# Editing a minibinder against the reductase FabG-4

The binder covered a surface made mostly of loops, where glycine-rich stretches of backbone lay among hydrophobic and charged side chains. That surface belongs to FabG-4, a 3-oxoacyl-(acyl carrier protein) reductase from Sulfolobales. All structures and binding effects here were predicted, not measured, and could be mistaken.

Target sequence: MGRLDNKKVAIIGVSEGLGYAVAYFALKEGAQVCINARNENKLKKMKETLSKYGNIQYVVGDVSNIEGARNVLDKCASFLNGIDHLVVTVGGYIEDTIDHFSGLEEMLTNHIKIPLYVINSSLRFLREGSSVVLVSSMSGIGKASPDQLSYAVAKAGLAKEVEIIASELLGKGIRVNGIAPTTIGGEFEPERNWKKLRKLGDDMAPPEDFAKVIIWLLTDESEWVDGVVIPVHGGARLK

Starting binder, a helical minibinder of 77 residues: MTHEEQAEAKLREVAAAGPTTEEGRNKAYEDANFELAHRMTGNEMMRALRRIARESPDPQLRTLAADALDYFIKFIN

Folding the sequences together gives this model.
Amino acid sequence: MGRLDNKKVAIIGVSEGLGYAVAYFALKEGAQVCINARNENKLKKMKETLSKYGNIQYVVGDVSNIEGARNVLDKCASFLNGIDHLVVTVGGYIEDTIDHFSGLEEMLTNHIKIPLYVINSSLRFLREGSSVVLVSSMSGIGKASPDQLSYAVAKAGLAKEVEIIASELLGKGIRVNGIAPTTIGGEFEPERNWKKLRKLGDDMAPPEDFAKVIIWLLTDESEWVDGVVIPVHGGARLK
Amino acid sequence: MTHEEQAEAKLREVAAAGPTTEEGRNKAYEDANFELAHRMTGNEMMRALRRIARESPDPQLRTLAADALDYFIKFIN
Repeated sequence: MGRLDNKKVAIIGVSEGLGYAVAYFALKEGAQVCINARNENKLKKMKETLSKYGNIQYVVGDVSNIEGARNVLDKCASFLNGIDHLVVTVGGYIEDTIDHFSGLEEMLTNHIKIPLYVINSSLRFLREGSSVVLVSSMSGIGKASPDQLSYAVAKAGLAKEVEIIASELLGKGIRVNGIAPTTIGGEFEPERNWKKLRKLGDDMAPPEDFAKVIIWLLTDESEWVDGVVIPVHGGARLK
Repeated sequence: MTHEEQAEAKLREVAAAGPTTEEGRNKAYEDANFELAHRMTGNEMMRALRRIARESPDPQLRTLAADALDYFIKFIN
């Protein structure tokens, strides 16, 4: 069918933006998809809307601790009968500064700890040819911005996690990569003309522009790409 | 115009349009945000919205800016 025909893709920590778009494009490429979030009503609606594009199921669960992550990944693997590819789209954003770093614990949990819990919980399912994609940020690997202390530090640390985990899993034939987006704007909507919302050079882009790069990183078209975090900025960084 | 002045103008347009549901307001915020994004970065937009939410003398604008900011942040990964 498509570039992910019969592949089993788990997408962890989805919202109505990036994770939803990734689920849509994975289904359009022929994948079977498991999505996870904490809010059942939103997951149910996403499944209802996306079911006409392919096989999708959801797992309600909190992945902010290892037991929760294990439960979610075990349920996704049970539904899919295994897991070929993993995408972690858990978000979260808190502004803070050196004199008031109120976001530190939450940003470390969301962007440092959760990726570790989720990847660890998936190891027994991942195999040669599997691909893992994490979401860093241009805030973490690019130019510093005021008021983003904990967020940017966590996203920089996540970028290092990509490199280290890719190295650890290299001998198993498992790839680990990330993207570093600029601002992801708004909700995803299936089959819309998202290109009308932005142009090259804009910092903010709709979730489709970032999701398509994530999908490419799951396919064998990117099989020689490993251990890297790809800036996805539409040219905004060049201005 | 400053980024704050541009964001304020867009919020006034949302107020004038008068969406009555959360879904309608969120769609209006999304449209305004993508229009502003041609002229400022996401970080600049958030800073502008936060200043309006904290400092505008107009209580309606303070509420709209806070709501628009909450909607915006929802999609940051």

## Trial 1: F to M at position 34

According to the model, F to M at position 34 likely diminished binding. In the binder's second helix, F34 had rested against target G185, L197, M204, A205 and P206. Methionine lost touch with P206, suggesting that a flexible chain covered this hydrophobic patch less well than a ring. The starting design remained the running best.

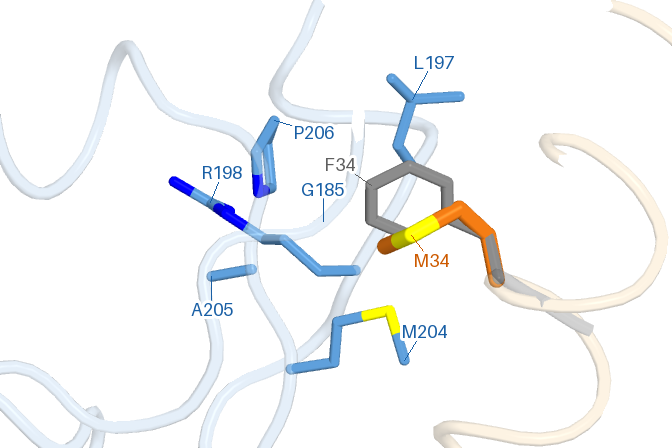
F to M at position 34 near target L197, M204 and P206, with the old side chain gray, the new one orange and target residues blue. Only one of the repeated predictions is pictured each time, with dashes for its possible hydrogen bonds; the text goes by what most predictions agree on, which may be fewer bonds.

## Trial 2: E to D at position 30, R to Y at position 50, F to A at position 75

This variant was predicted to bind more weakly than the running best. Binder D30 lost the salt bridge to target R192 and sat near the like-charged target E187. Binder Y50 gave up a salt bridge to target E95, though binder R54 formed one.

Binder A75 made a backbone hydrogen bond to target G17 but lost the ring's contacts with target E16, G186 and E187. Its neighbour I76 also lost its hold. Any of the edits could have contributed, and none was kept.

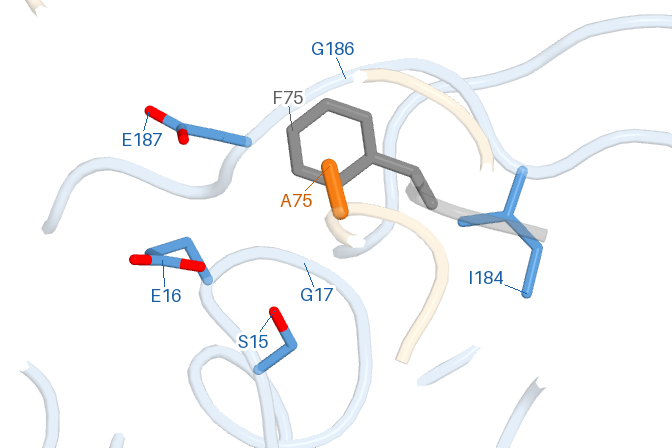
F to A at position 75, with target E16, G17, G186 and E187.

## Trial 3: N to L at position 43

With N to L at position 43, the modelled binder ended up binding about as well as before. In its third helix, N43 had hydrogen-bonded to target S145 and Q148, which leucine only grazed. Those bonds apparently added little, perhaps because water could replace them. N43 stayed.

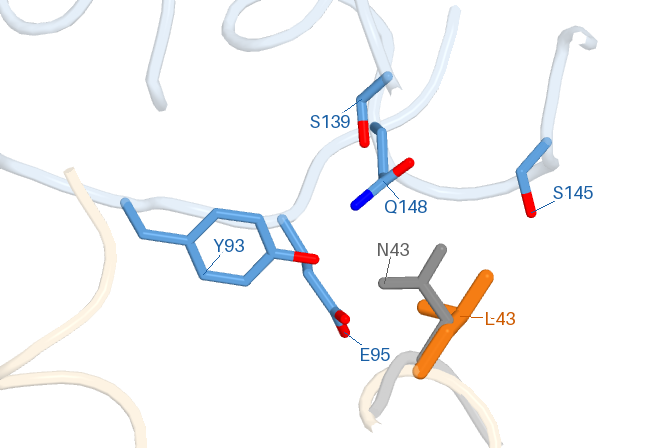
N to L at position 43, with target S145 and Q148.

## Trial 4: N to S at position 33

Against the running best, N to S at position 33 was computed to bind more strongly. Both side chains touched target M204 from the binder's second helix, so the contacts did not explain the gain. S33 was carried forward.

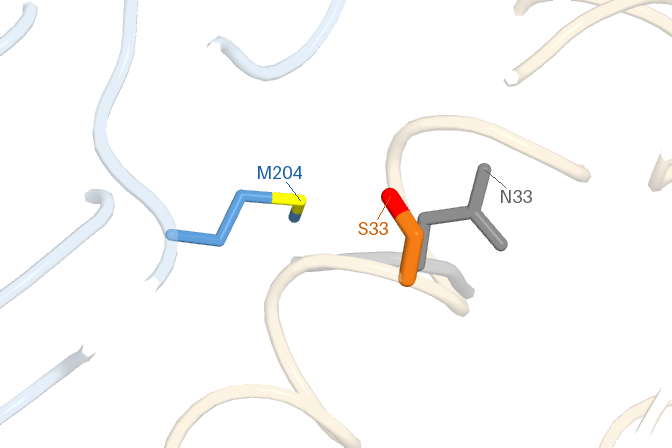
N to S at position 33, beside target M204.

## Trial 5: S to V at position 33

For S to V at position 33, the predicted outcome was a loss of affinity. Valine still met target M204, but binder E30 lost its hydrogen bond to the backbone of target E187. Since serine outdid both asparagine and valine, this spot may have suited a small, unbranched side chain. S33 stayed.

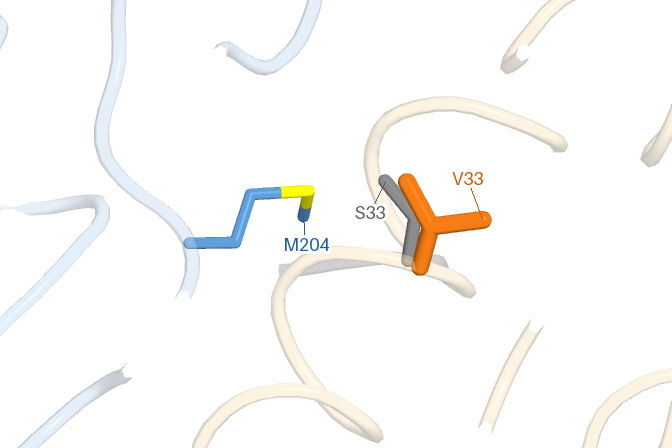
S to V at position 33, beside target M204.

## Trial 6: E to F at position 30, F to Y at position 34, L to H at position 69

Under these edits, the predicted interface became stronger. Binder F30 traded a salt bridge with target R192 and a hydrogen bond to target E187 for nonpolar contact with target G186 and L197. Binder Y34 kept the ring's contacts and added a hydrogen bond to the backbone of target G185.

In the binder's fourth helix, H69 hydrogen-bonded to target E95, where leucine had made no lasting contact. Binder M45 also reached target M204, and binder R50 paired with target D147. The gain could not be assigned to one edit, and all three entered the running best.

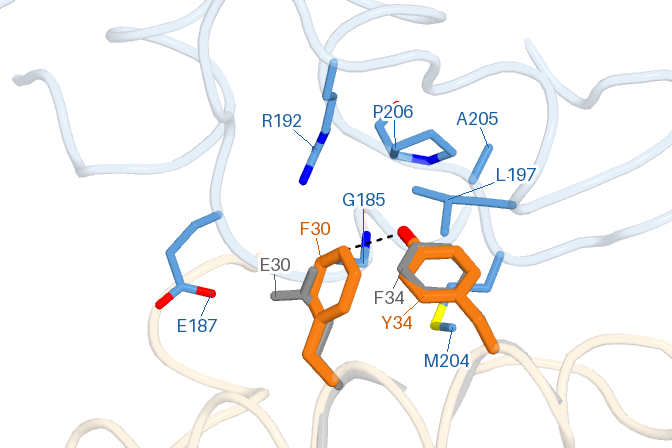
F to Y at position 34 and E to F at position 30, with target G185, R192, L197 and M204.

## Trial 7: Y to N at position 71

The model indicated that Y to N at position 71 likely reduced binding. From the binder's fourth helix, Y71 had lain against target E187 and hydrogen-bonded to it. Asparagine, although polar, made no stable contact and was probably too short to reach. Y71 was retained.

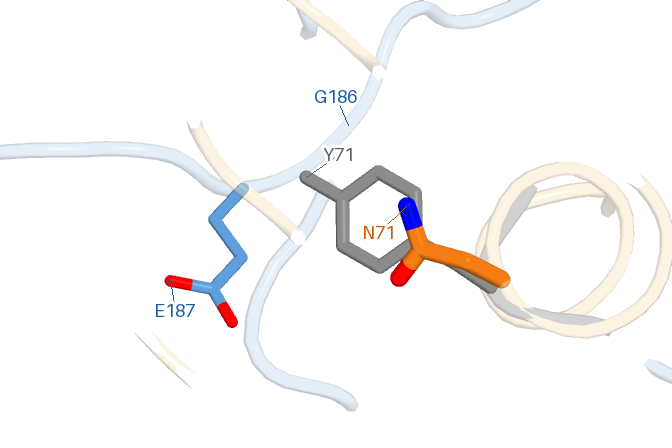
Y to N at position 71, with target G186 and E187.

## Trial 8: T to S at position 41

The variant with T to S at position 41 and the running best were predicted to bind alike. Either residue in this binder loop touched target D203, so threonine's extra methyl group seemed dispensable. T41 stayed.

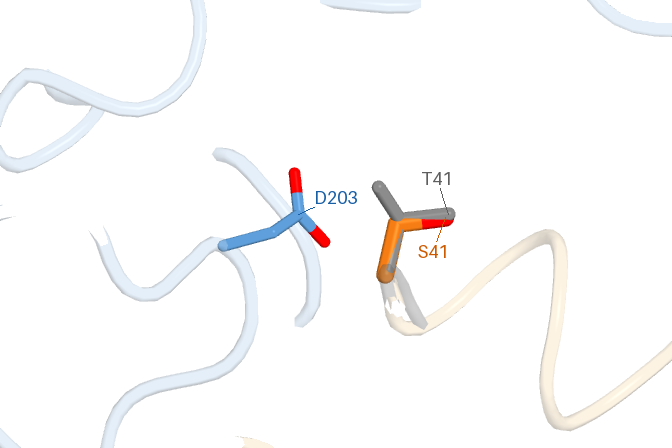
T to S at position 41, beside target D203.

## Trial 9: M to F at position 46

As for M to F at position 46, modelled binding ended up about where it had been. In the binder's third helix, methionine had only brushed target Y93 and E95, whereas phenylalanine settled against target Y93 and T183. The closer contact brought no evident benefit, and M46 stayed.

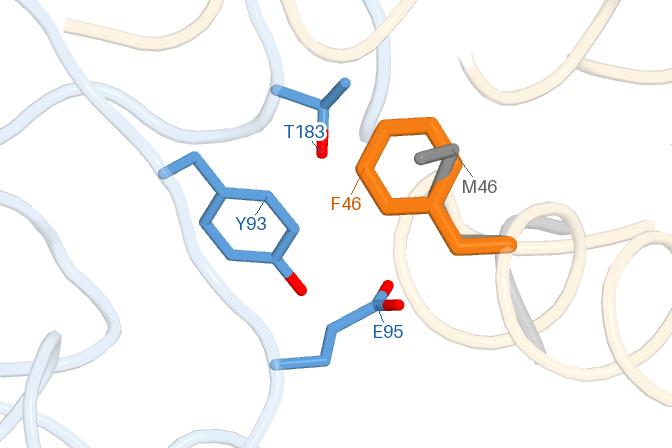
M to F at position 46, with target Y93, E95 and T183.

## Trial 10: Y to F at position 34

Y to F at position 34 was equivalent to the running best in predicted binding. The hydrogen bond to target G185 disappeared while the ring's other contacts survived. The ring therefore seemed to matter more than the hydroxyl, and the gain in trial 6 more likely came from binder F30, H69 or both. Y34 stayed.

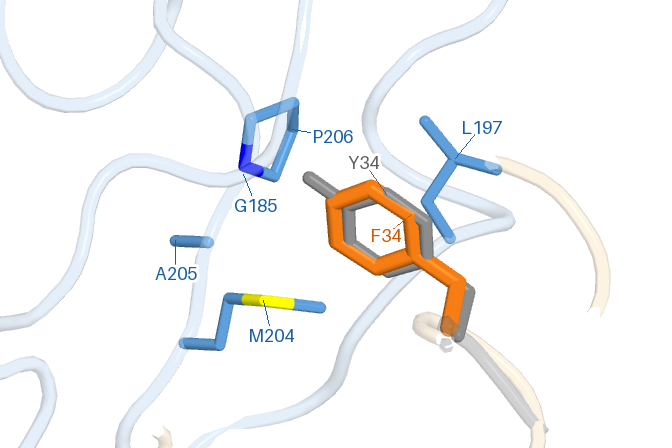
Y to F at position 34, with target G185, L197, M204 and P206.

## Trial 11: A to K at position 37, N to L at position 43, H to D at position 69

The computed outcome for this combination was a loss of affinity. Binder K37 exchanged alanine's contact with target M204 for a salt bridge to target D202 and a hydrogen bond to the backbone of target L197. Binder L43 again lost the bonds to target S145 and Q148.

Binder D69 lost the hydrogen bond to target E95, whose charge would tend to repel it. Because L43 had been neutral earlier, K37 or D69 seemed the likelier cause. None was kept.

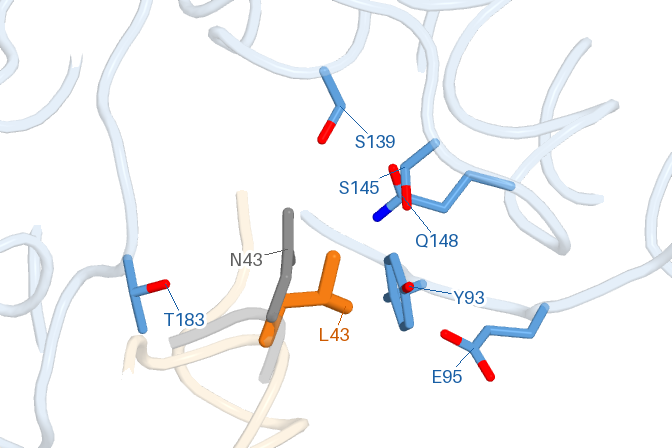
N to L at position 43, with target Y93, S145 and Q148.

## Trial 12: Y to E at position 34

Under Y to E at position 34, the modelled interface weakened. Glutamate touched only target L197, abandoning G185, M204, A205 and P206. A carboxylate is costly to bury against nonpolar groups, and together with the methionine result this suggested a preference for an aromatic ring. Y34 stayed.

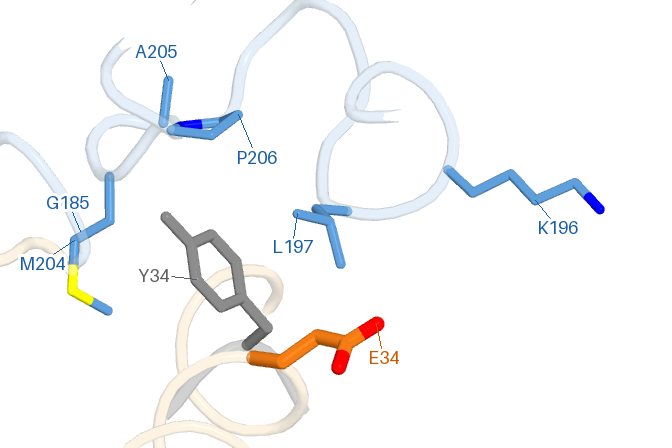
Y to E at position 34, with target L197, M204 and P206.

## Trial 13: Y to L at position 71

By the model's account, Y to L at position 71 likely diminished binding. Like asparagine, leucine lost target E187, and binder F30 again slipped off target L197. Neither a shorter polar group nor a hydrophobic one replaced tyrosine, which plausibly supplied both reach and a hydrogen-bond donor. Y71 stayed.

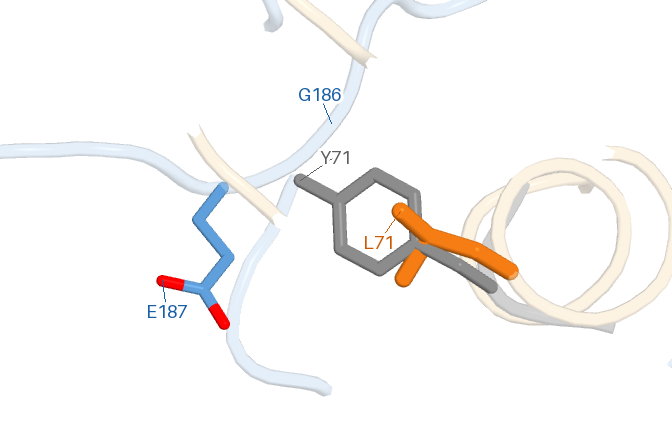
Y to L at position 71, with target G186 and E187.

## Trial 14: A to L at position 37, Y to F at position 71, I to L at position 76

This variant was predicted to bind far more weakly than the running best. Binder L37 kept target M204 and added D202. Binder F71, lacking the hydroxyl, no longer held target E187.

In the binder's tail, L76 kept target Y93 but lost Y151 and the backbone hydrogen bond to target G92. Isoleucine's branching may have helped seat the tail, though the edits' effects could not be separated. All were dropped.

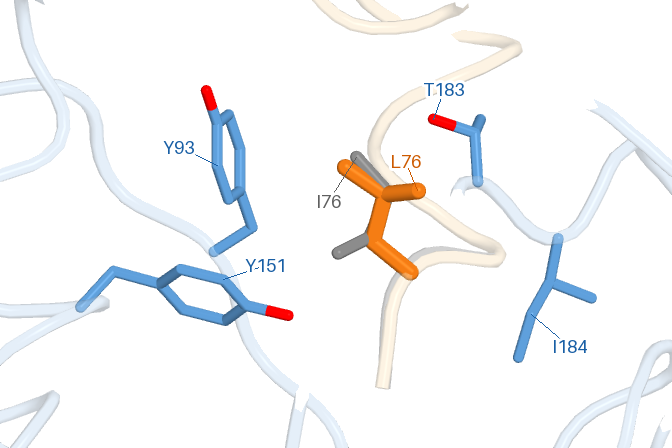
I to L at position 76, with target Y93 and Y151.

## Trial 15: N to L at position 43

With N to L at position 43, now on the updated running best, predicted binding ended up much as before. Leucine leaned on target Q148 in place of the hydrogen bonds to target S145 and Q148. The position again appeared tolerant, and N43 stayed.

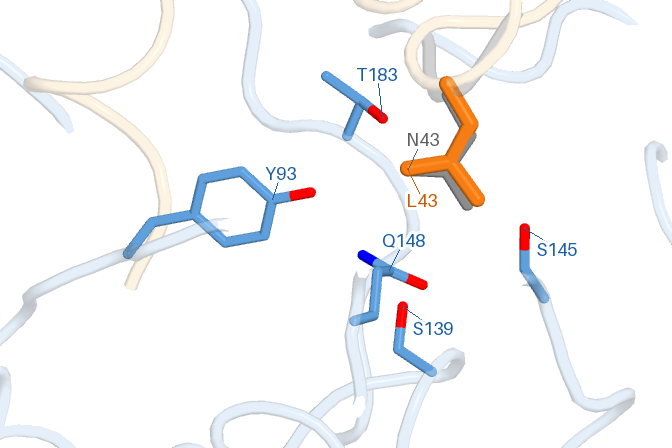
N to L at position 43, with target S145 and Q148.

## Trial 16: R to M at position 47, F to S at position 75, N to G at position 77

Against the running best, this combination was computed to bind far more weakly. Binder M47 touched target P146 as arginine had. Binder S75 hydrogen-bonded to the backbone of target I184 and G186 but lost target E16, G17 and E187.

Binder G77 kept the backbone bond to target K155 while losing target L18, I184 and T89. The bonds from binder Y71 and I76 also vanished. Shrinking the terminal side chains probably loosened this region, although no edit was tested alone. None was kept.

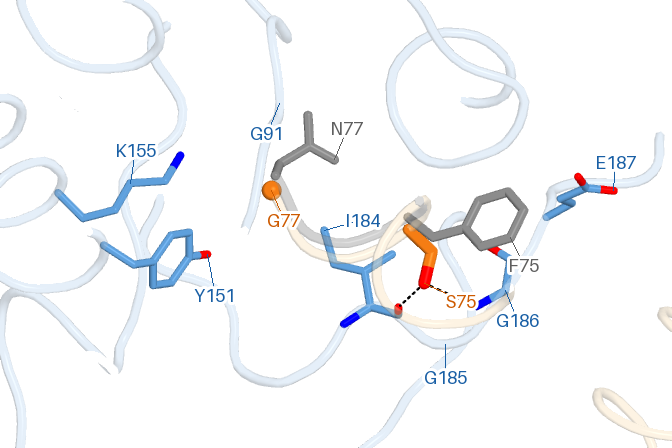
N to G at position 77 and F to S at position 75, with target K155, I184, G186 and E187.

## Trial 17: A to G at position 37

For A to G at position 37, the prediction was no change in affinity. Glycine only skimmed target D202 and M204, so alanine's contact with M204 appeared to contribute little. A37 stayed.

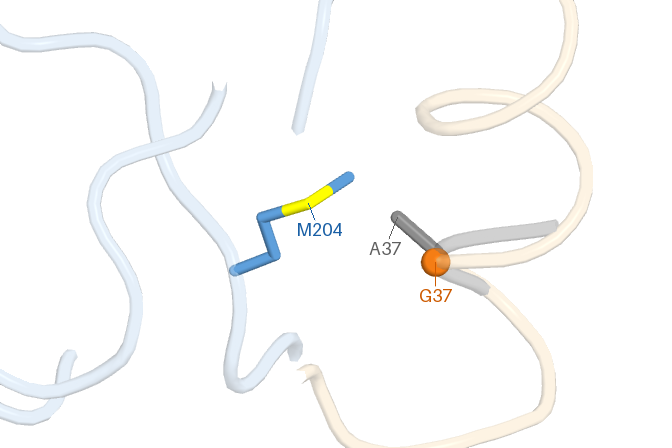
A to G at position 37, beside target M204.

## The final design

The best design came from trial 6 and was predicted to bind far better than the start, with a confidently modelled interface. It carried E to F at position 30, N to S at position 33, F to Y at position 34 and L to H at position 69.

Final sequence: MTHEEQAEAKLREVAAAGPTTEEGRNKAYFDASYELAHRMTGNEMMRALRRIARESPDPQLRTLAADAHDYFIKFIN

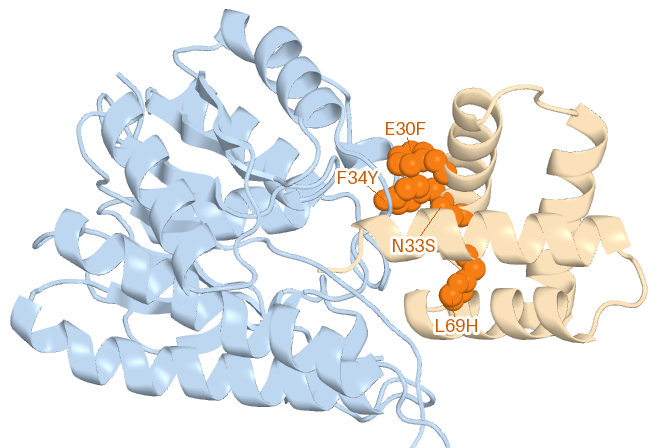
The whole final complex, with the target pale blue, the binder pale orange and the side chains that differ from the start as orange spheres.

## What this target wants from a binder

The predictions favored an aromatic ring, F or Y, at binder position 34 over target L197, M204 and P206, a small serine at position 33, and tyrosine at position 71 to reach target E187. They also favored binder F30 near target L197 and binder H69 near target E95, though these were only introduced together.

Binder F75, I76 and N77 appeared to anchor the chain's end among target G17, L18, Y93, Y151 and I184. Every variant altering them lost predicted affinity, always alongside other edits. Binder positions 41, 43 and 46 tolerated the substitutions tried, and position 37 accepted glycine, while larger residues there appeared only in weaker combinations.

The predictions argued against M or E at binder position 34, V at 33, and N or L at 71. More tentatively, they discouraged aspartate beside target E95 or E187. New hydrogen bonds or salt bridges did not by themselves ensure better predicted binding.